# Mutating a nanobody against a mycobacterial DUF4326 protein

The surface this nanobody covers is mostly loop, with some helix alongside, and it mixes hydrophobic side chains with aspartates and arginines. It belongs to a DUF4326 domain-containing protein from Mycobacterium avium complex. All structures and binding effects described here come from computation, not experiment.

Target sequence: MPERIQRRRVKGFVMPVEAIYVGRPTIFGNPWKVKHGFEVDGPGLYFLGDGYHDADDIDTAHQFAADLYREWLEQGSNSRALACRRIDETAVDRDALDRRRRRILGQLPSLRGRDLACWCPPGLACHGDVLLELANQEVSIGGL

Starting nanobody: EVQLVESGGGLVQAGGSLRLSCVASGIIISRHVLAWYRQPPGNERDWVATIFRDKIAYADSVKGRFTVSRDNAKNTLYLQMNSLEPEDTATYYCWDFFKNIWGQGTLVTVSS

Co-folded model of the target and the binder:
Amino acid sequence: MPERIQRRRVKGFVMPVEAIYVGRPTIFGNPWKVKHGFEVDGPGLYFLGDGYHDADDIDTAHQFAADLYREWLEQGSNSRALACRRIDETAVDRDALDRRRRRILGQLPSLRGRDLACWCPPGLACHGDVLLELANQEVSIGGL
Amino acid sequence: EVQLVESGGGLVQAGGSLRLSCVASGIIISRHVLAWYRQPPGNERDWVATIFRDKIAYADSVKGRFTVSRDNAKNTLYLQMNSLEPEDTATYYCWDFFKNIWGQGTLVTVSS
Repeated sequence: MPERIQRRRVKGFVMPVEAIYVGRPTIFGNPWKVKHGFEVDGPGLYFLGDGYHDADDIDTAHQFAADLYREWLEQGSNSRALACRRIDETAVDRDALDRRRRRILGQLPSLRGRDLACWCPPGLACHGDVLLELANQEVSIGGL
Repeated sequence: EVQLVESGGGLVQAGGSLRLSCVASGIIISRHVLAWYRQPPGNERDWVATIFRDKIAYADSVKGRFTVSRDNAKNTLYLQMNSLEPEDTATYYCWDFFKNIWGQGTLVTVSS
């Protein structure tokens, strides 16, 4: 049963041979990141140029970042973060995000049955959980 | 448990006014991006307005006629609608962007 595993920067840690790293700077990395505890930053989150979204707590922040990642992969430019046209006027490169989204979706079959590694602690939601679920579904996303 | 409950909808003649309320529980609305959307009969939901902190944005179709405000003590979001037109007829929803939670909606009907 494929799992999300935590990559660690500690003495003695060795990445399992069969695991695939899905964190930054790979194409799989989450464009939405948790900063400074529970602040969430990323494309489409700057309302009229005003910055970060504060979650109520760290669990909520990580779940929010993971939810935005899932919605992006499933809905593309119609996802809640990217559909808000007010933010488009500032800095979002929608073409680059859409190209990256298509590459991720095209590579989902290669992740099937593989353990996925990221930096996120096991008790917190992570984009790795999203990839694990999507790659191991019986039904393709986007008609793949 | 997060819940948004809209109220204040009803029947009003063109040129009239209504104030909609959205009472929130389970979130602190002053910390969230909140929005008003509306769904005209037989149509898709349209964005109306968004509030975050001290900034508010409005759709062009409602600028100057609609005003969003927030009462943090009551955890309530308001939409003051003035100079109502028949095309403002819709079910109005409040939405919390962060939790992706919608209220049940309140119907506004503007007669000619």

Numbering is sequential along each chain and follows no antibody scheme. Mutated positions 28 to 33 lie in the binder's CDR1 loop, 50 to 56 in CDR2, and 97 to 100 in CDR3. Each round mutates the current lead, initially the starting nanobody, and is compared with it. Mutations carry forward only when the lead changes.

## Round 1: What follows from I to V at position 51 and F to I at position 97?

Prediction: The effect is strongly negative, with no reliable pose. In the lead, binder I51 only grazes target F47, while binder F97 rests against target L45, H53, F64, R80 and A81. Losing that broad ring is the likelier cause.

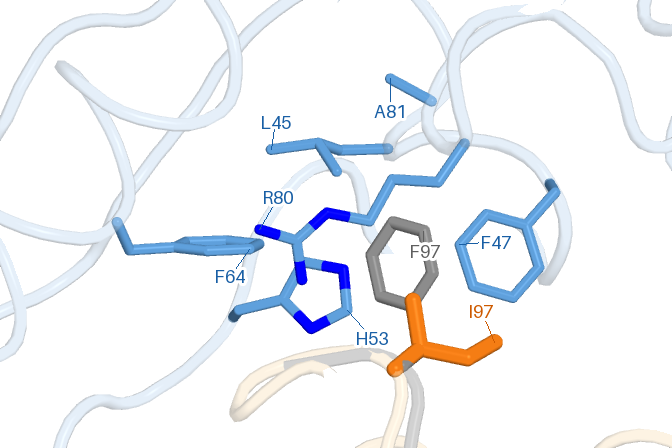
F to I at position 97 near target L45, H53, F64 and R80, with the old side chain gray, the new one orange and target residues blue. These views use one predicted model apiece and draw its polar contacts as dashes; the text counts only contacts that most of the models share.

## Round 2: What about F to Y at position 52 and F to I at position 97?

Prediction: Again the effect is large and negative, and placement is uncertain. Tyrosine keeps the ring that lies against target F47 in the lead, so suspicion falls on the recurring isoleucine.

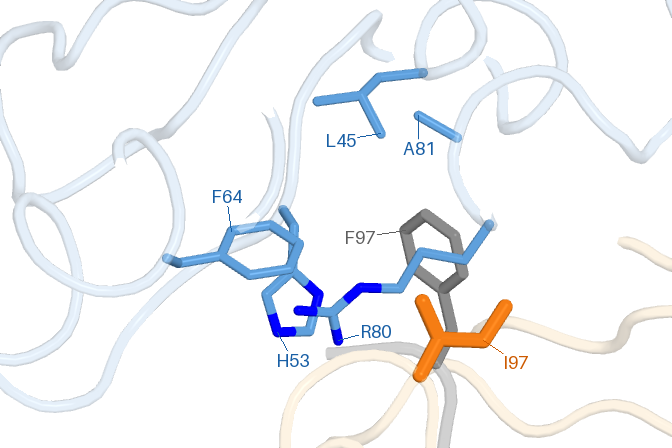
F to I at position 97 beside target L45, H53, F64, R80 and A81.

## Round 3: How do I to L at position 51, F to E at position 97 and N to D at position 100 fare?

Prediction: They have a strongly negative effect, leaving no dependable pose. Binder F97 and N100 both touch target R80 in the lead. Acids might suit an arginine, but burying glutamate beside target L45 and F64 is probably costly.

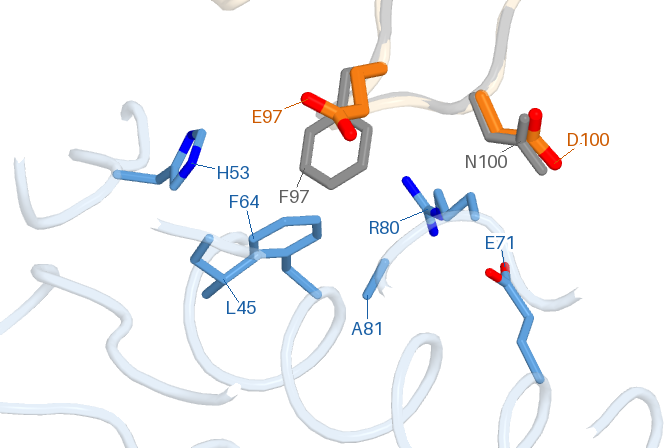
F to E at position 97 and N to D at position 100, overlaid on the earlier pose near target F64, E71 and R80.

## Round 4: What comes of R to Y at position 53 and F to K at position 98?

Prediction: The effect is negative. Binder R53's salt bridge to target D50 disappears, and tyrosine finds no lasting partner. Binder K98 pairs with target D56 but gives up the phenylalanine's packing against target A55, T60 and F64. The new charge pair apparently cannot repay these losses.

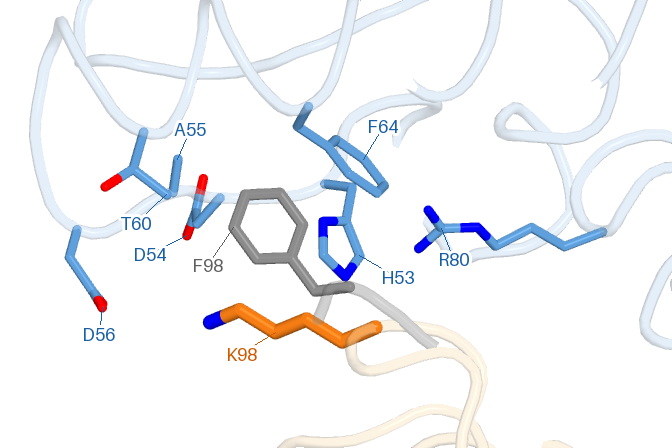
F to K at position 98 near target A55, D56, T60 and F64.

## Round 5: What happens with F to L at position 52, K to D at position 55 and F to P at position 97?

Prediction: A large negative effect results, without a trustworthy pose. Proline removes the aromatic ring and may distort the backbone that hydrogen-bonds to target R80. Replacing binder K55, which lies against target F47, L48 and D50, also puts an acid near an acid.

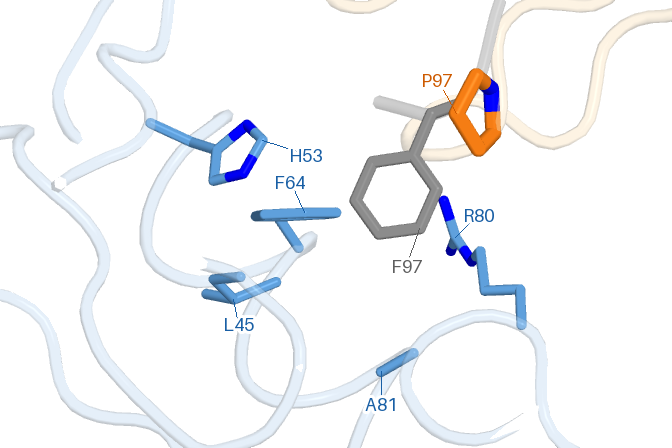
F to P at position 97, overlaid on the earlier pose near target L45, F64 and R80.

## Round 6: What follows from I to R at position 28, I to M at position 56 and F to V at position 98?

Prediction: The effect is positive, and all three mutations enter the current lead. Binder V98 loses target T60 but keeps A55, F64 and the backbone hydrogen bond to R80. Binder R28 now brushes target D56, while M56, like the isoleucine, only skims target F47 and L48.

Nearby, binder R31 gains a salt bridge to target D54, and binder H32 a hydrogen bond to target D56. CDR1's closer engagement with these acids may explain the gain, though no single mutation can be credited.

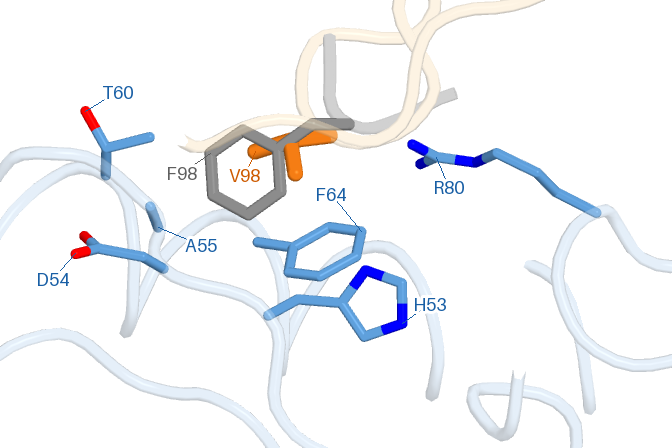
F to V at position 98 beside target A55, T60, F64 and R80.

## Round 7: What about T to H at position 50 and F to N at position 52?

Prediction: Here the effect is negative. Both binder positions leave target F47 for L48, whose backbone hydrogen-bonds to the asparagine. Binder K55 loses its hold on both of those residues. The rearrangement seems a poor trade for covering F47's ring.

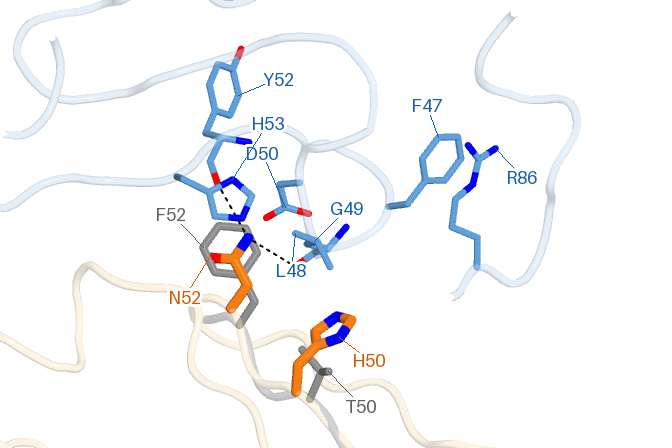
T to H at position 50 and F to N at position 52 near target F47, L48 and G49.

## Round 8: How do R to K at position 31, T to Q at position 50 and N to L at position 100 fare?

Prediction: Their effect is strongly negative, and no convincing pose emerges. The original residues touch target D54, F47 and R80, respectively. With separate parts of the interface altered together, the cause is unresolved.

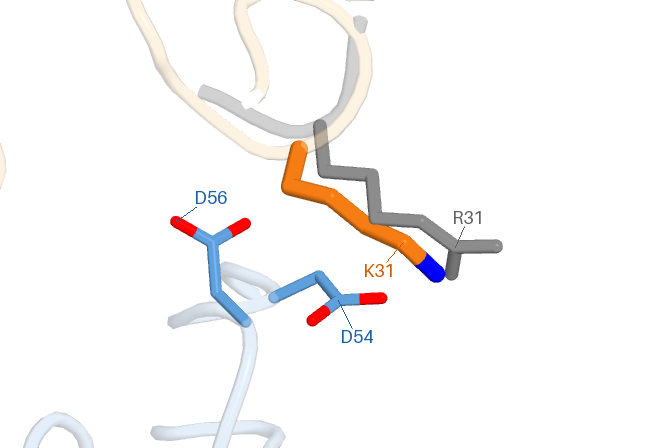
R to K at position 31, overlaid on the earlier pose near target D54 and D56.

## Round 9: What comes of V to W at position 33 and N to G at position 100?

Prediction: The effect is about neutral, so the lead stays. Tryptophan keeps valine's contact with target H53 and also reaches L45, F47 and I87. Glycine largely releases target R80, and binder K99 leaves target T60. Gains and losses may cancel.

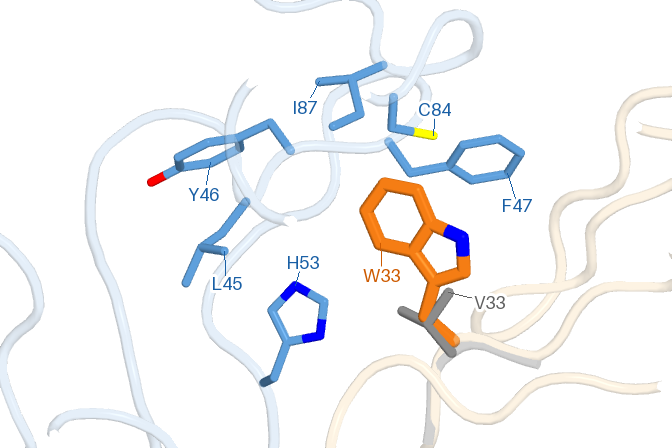
V to W at position 33 among target L45, F47, H53 and I87.

## Round 10: What happens with R to K at position 28 and F to L at position 52?

Prediction: Little changes, and neither mutation is kept. Lysine brushes target D56 as arginine does. Leucine loses target H53 but still covers F47 and D50, suggesting that a sizable nonpolar side chain can stand in for this ring.

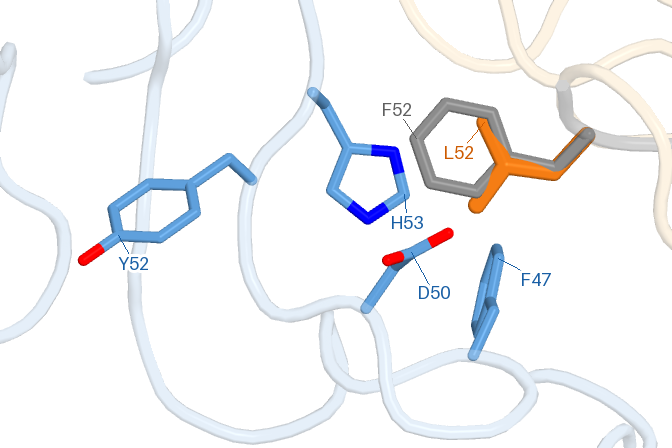
F to L at position 52 beside target F47, D50 and H53.

## Round 11: What follows from F to Y at position 97 and N to L at position 100?

Prediction: The effect is negative and large, with the complex poorly defined. Tyrosine brings a hydroxyl into the phenylalanine's largely nonpolar site, and leucine removes a polar group beside target R80. Leucine here also accompanies the lost pose in round 8, so either could contribute.

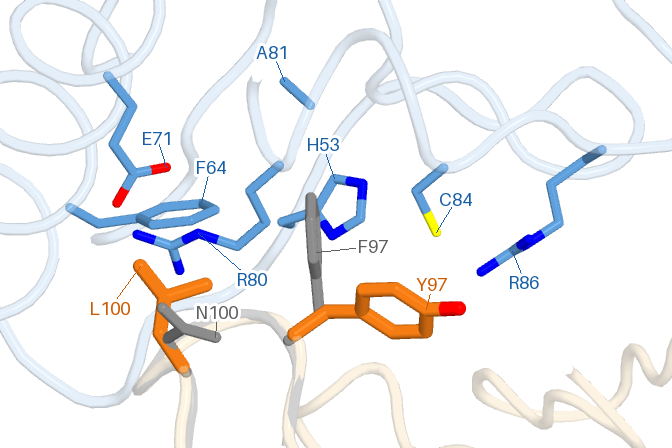
F to Y at position 97 and N to L at position 100, overlaid on the earlier pose near target F64, E71 and R80.

## Round 12: What about R to K at position 31 and H to Y at position 32?

Prediction: This pair has a negative effect. Lysine fails to keep arginine's salt bridge and packing with target D54, and binder V98 loses target A55. Tyrosine preserves histidine's hydrogen bonding to target D56 and also reaches its backbone, so looser packing nearby is the more plausible cost.

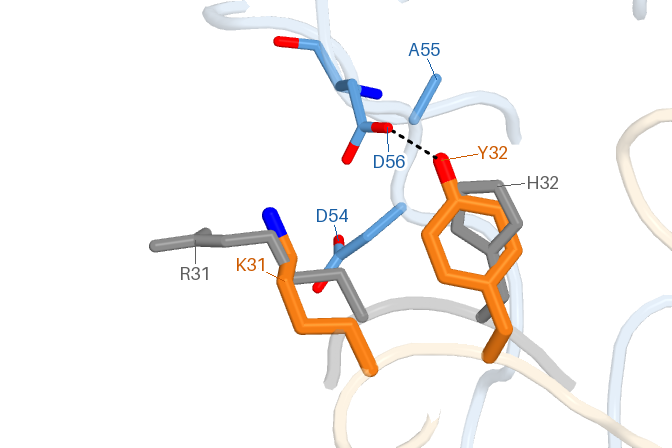
R to K at position 31 and H to Y at position 32 beside target D54, A55 and D56.

## Round 13: How do R to E at position 28 and F to I at position 97 fare?

Prediction: The effect is strongly negative, with no credible placement. Glutamate may repel target D56, which the arginine brushes. Isoleucine at 97 again accompanies a lost pose, perhaps because its branched shape cannot replace a flat ring.

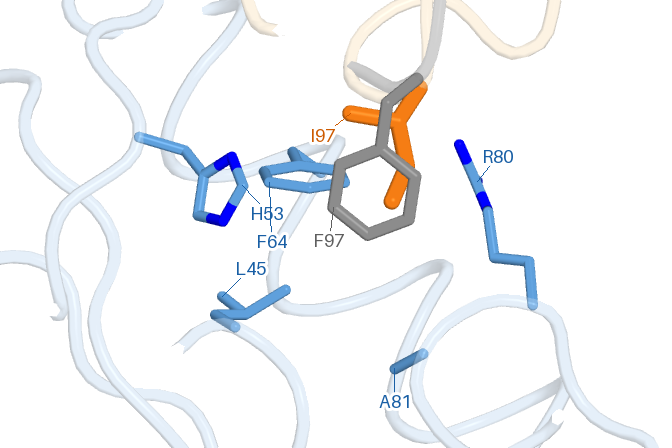
F to I at position 97 near target L45, H53, F64 and R80.

## Round 14: What comes of T to Q at position 50 and F to Y at position 97?

Prediction: A negative effect follows. Tyrosine keeps most of phenylalanine's contacts, trading target A81 for F47. Glutamine leaves target F47 to hydrogen-bond with R86, and binder K55 and A57 also lose F47. As in round 7, CDR2's retreat from that ring may be the cost.

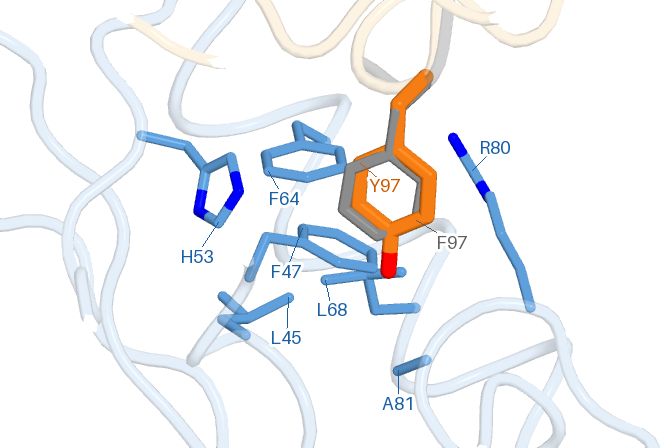
F to Y at position 97 among target L45, F47, H53, F64 and R80.

## Round 15: What happens with F to I at position 97 and V to L at position 98?

Prediction: The pair's effect is heavily negative, and the pose is unresolved. Both original residues touch target F64 and hydrogen-bond to R80 through their backbones. Position 98 accommodates valine or the larger phenylalanine, which makes isoleucine at 97 the stronger suspect.

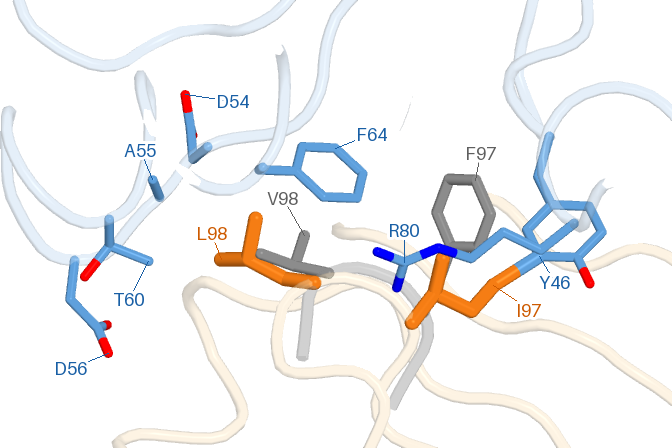
F to I at position 97 and V to L at position 98 near target A55, T60, F64 and R80.

## Round 16: What follows from F to A at position 52 and F to W at position 97?

Prediction: The effect is strongly negative. Alanine gives up target F47, D50 and H53, touching L48 instead. Tryptophan retains much of the phenylalanine's site but loses target H53, and binder H32 lets go of target D56. A gap at 52 and extra bulk at 97 may both disturb the fit.

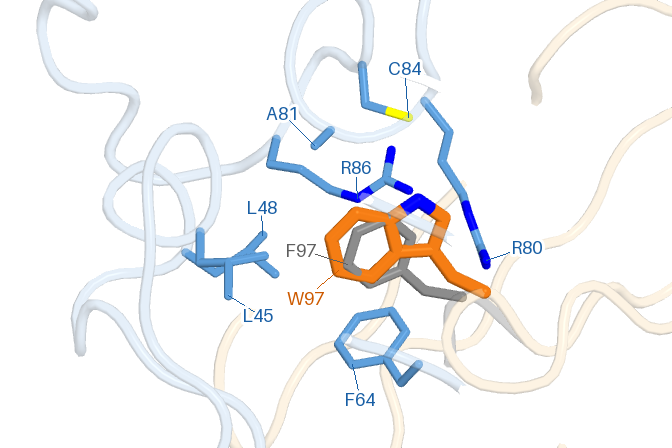
F to W at position 97 near target L45, F64, R80 and A81.

## Round 17: What about R to P at position 31 and V to L at position 33?

Prediction: The effect is large and positive, and both mutations join the current lead. Proline still lies against target D54, without arginine's salt bridge, and may stiffen CDR1. Leucine keeps target H53 and extends to F47. Binder K99 gains a salt bridge to target D56, while binder H32 loses its packing there. Tryptophan at 33 also reaches F47 without a net gain in round 9, so that contact alone does not explain the result.

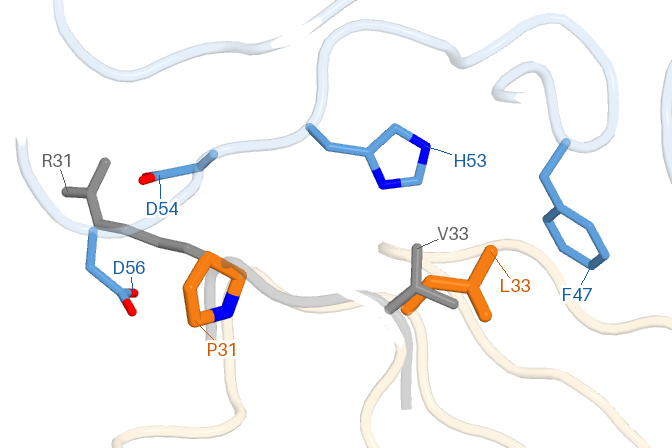
R to P at position 31 and V to L at position 33 beside target F47, H53, D54 and D56.

## Round 18: How do P to L at position 31 and F to S at position 97 fare?

Prediction: They have a large negative effect, and the nanobody shifts to another pose. Leucine loses proline's contact with target D54. Serine only skims target F47, L48 and R80, probably too small and polar to fill the phenylalanine's place.

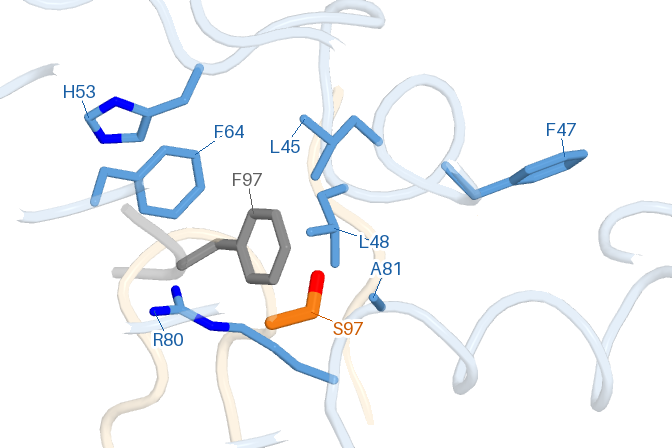
F to S at position 97 near target F47, L48, F64 and R80.

## What does this target want from a binder?

The best design comes from round 17. It carries R28, P31, L33, M56 and V98, and is predicted to be far better than the start, with a confidently modelled interface.

Final nanobody: EVQLVESGGGLVQAGGSLRLSCVASGIRISPHLLAWYRQPPGNERDWVATIFRDKMAYADSVKGRFTVSRDNAKNTLYLQMNSLEPEDTATYYCWDFVKNIWGQGTLVTVSS

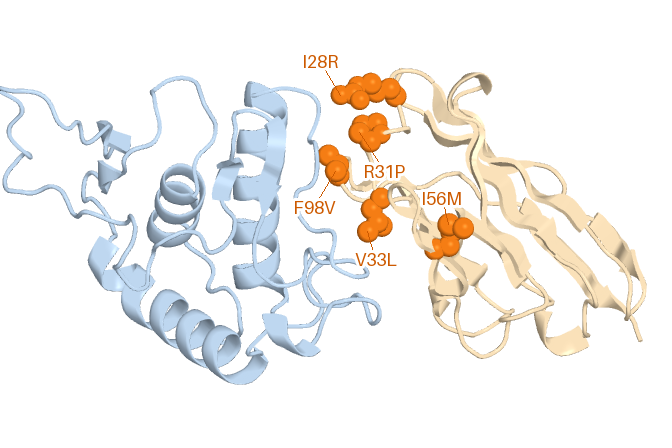
The final complex, with the target pale blue, the binder pale orange and side chains that differ from the start as orange spheres.

The predictions favor phenylalanine at binder position 97, set among target L45, H53, F64, R80 and A81. Every replacement tried fares worse, even the aromatic ones, although each comes with other mutations. Beside it, a compact nonpolar V98 suits target A55 and F64, and both binder backbones hydrogen-bond to target R80.

They also favor covering target F47 with binder L33, T50, K55, A57 and a sizable nonpolar residue at 52, either phenylalanine or leucine. Around this core, basic and polar side chains meet the target's acids: binder R53 and K55 pair with D50, binder R28 with D54 and D56, and binder K99 and H32 with D56. Proline at 31 is favored in combination with leucine at 33.

The predictions argue against replacing binder F97, pulling CDR2 off target F47, or trading nonpolar packing for a new polar bond. Less certainly, they discourage lysine at 31, leucine at 100 and added acids facing the target's aspartates.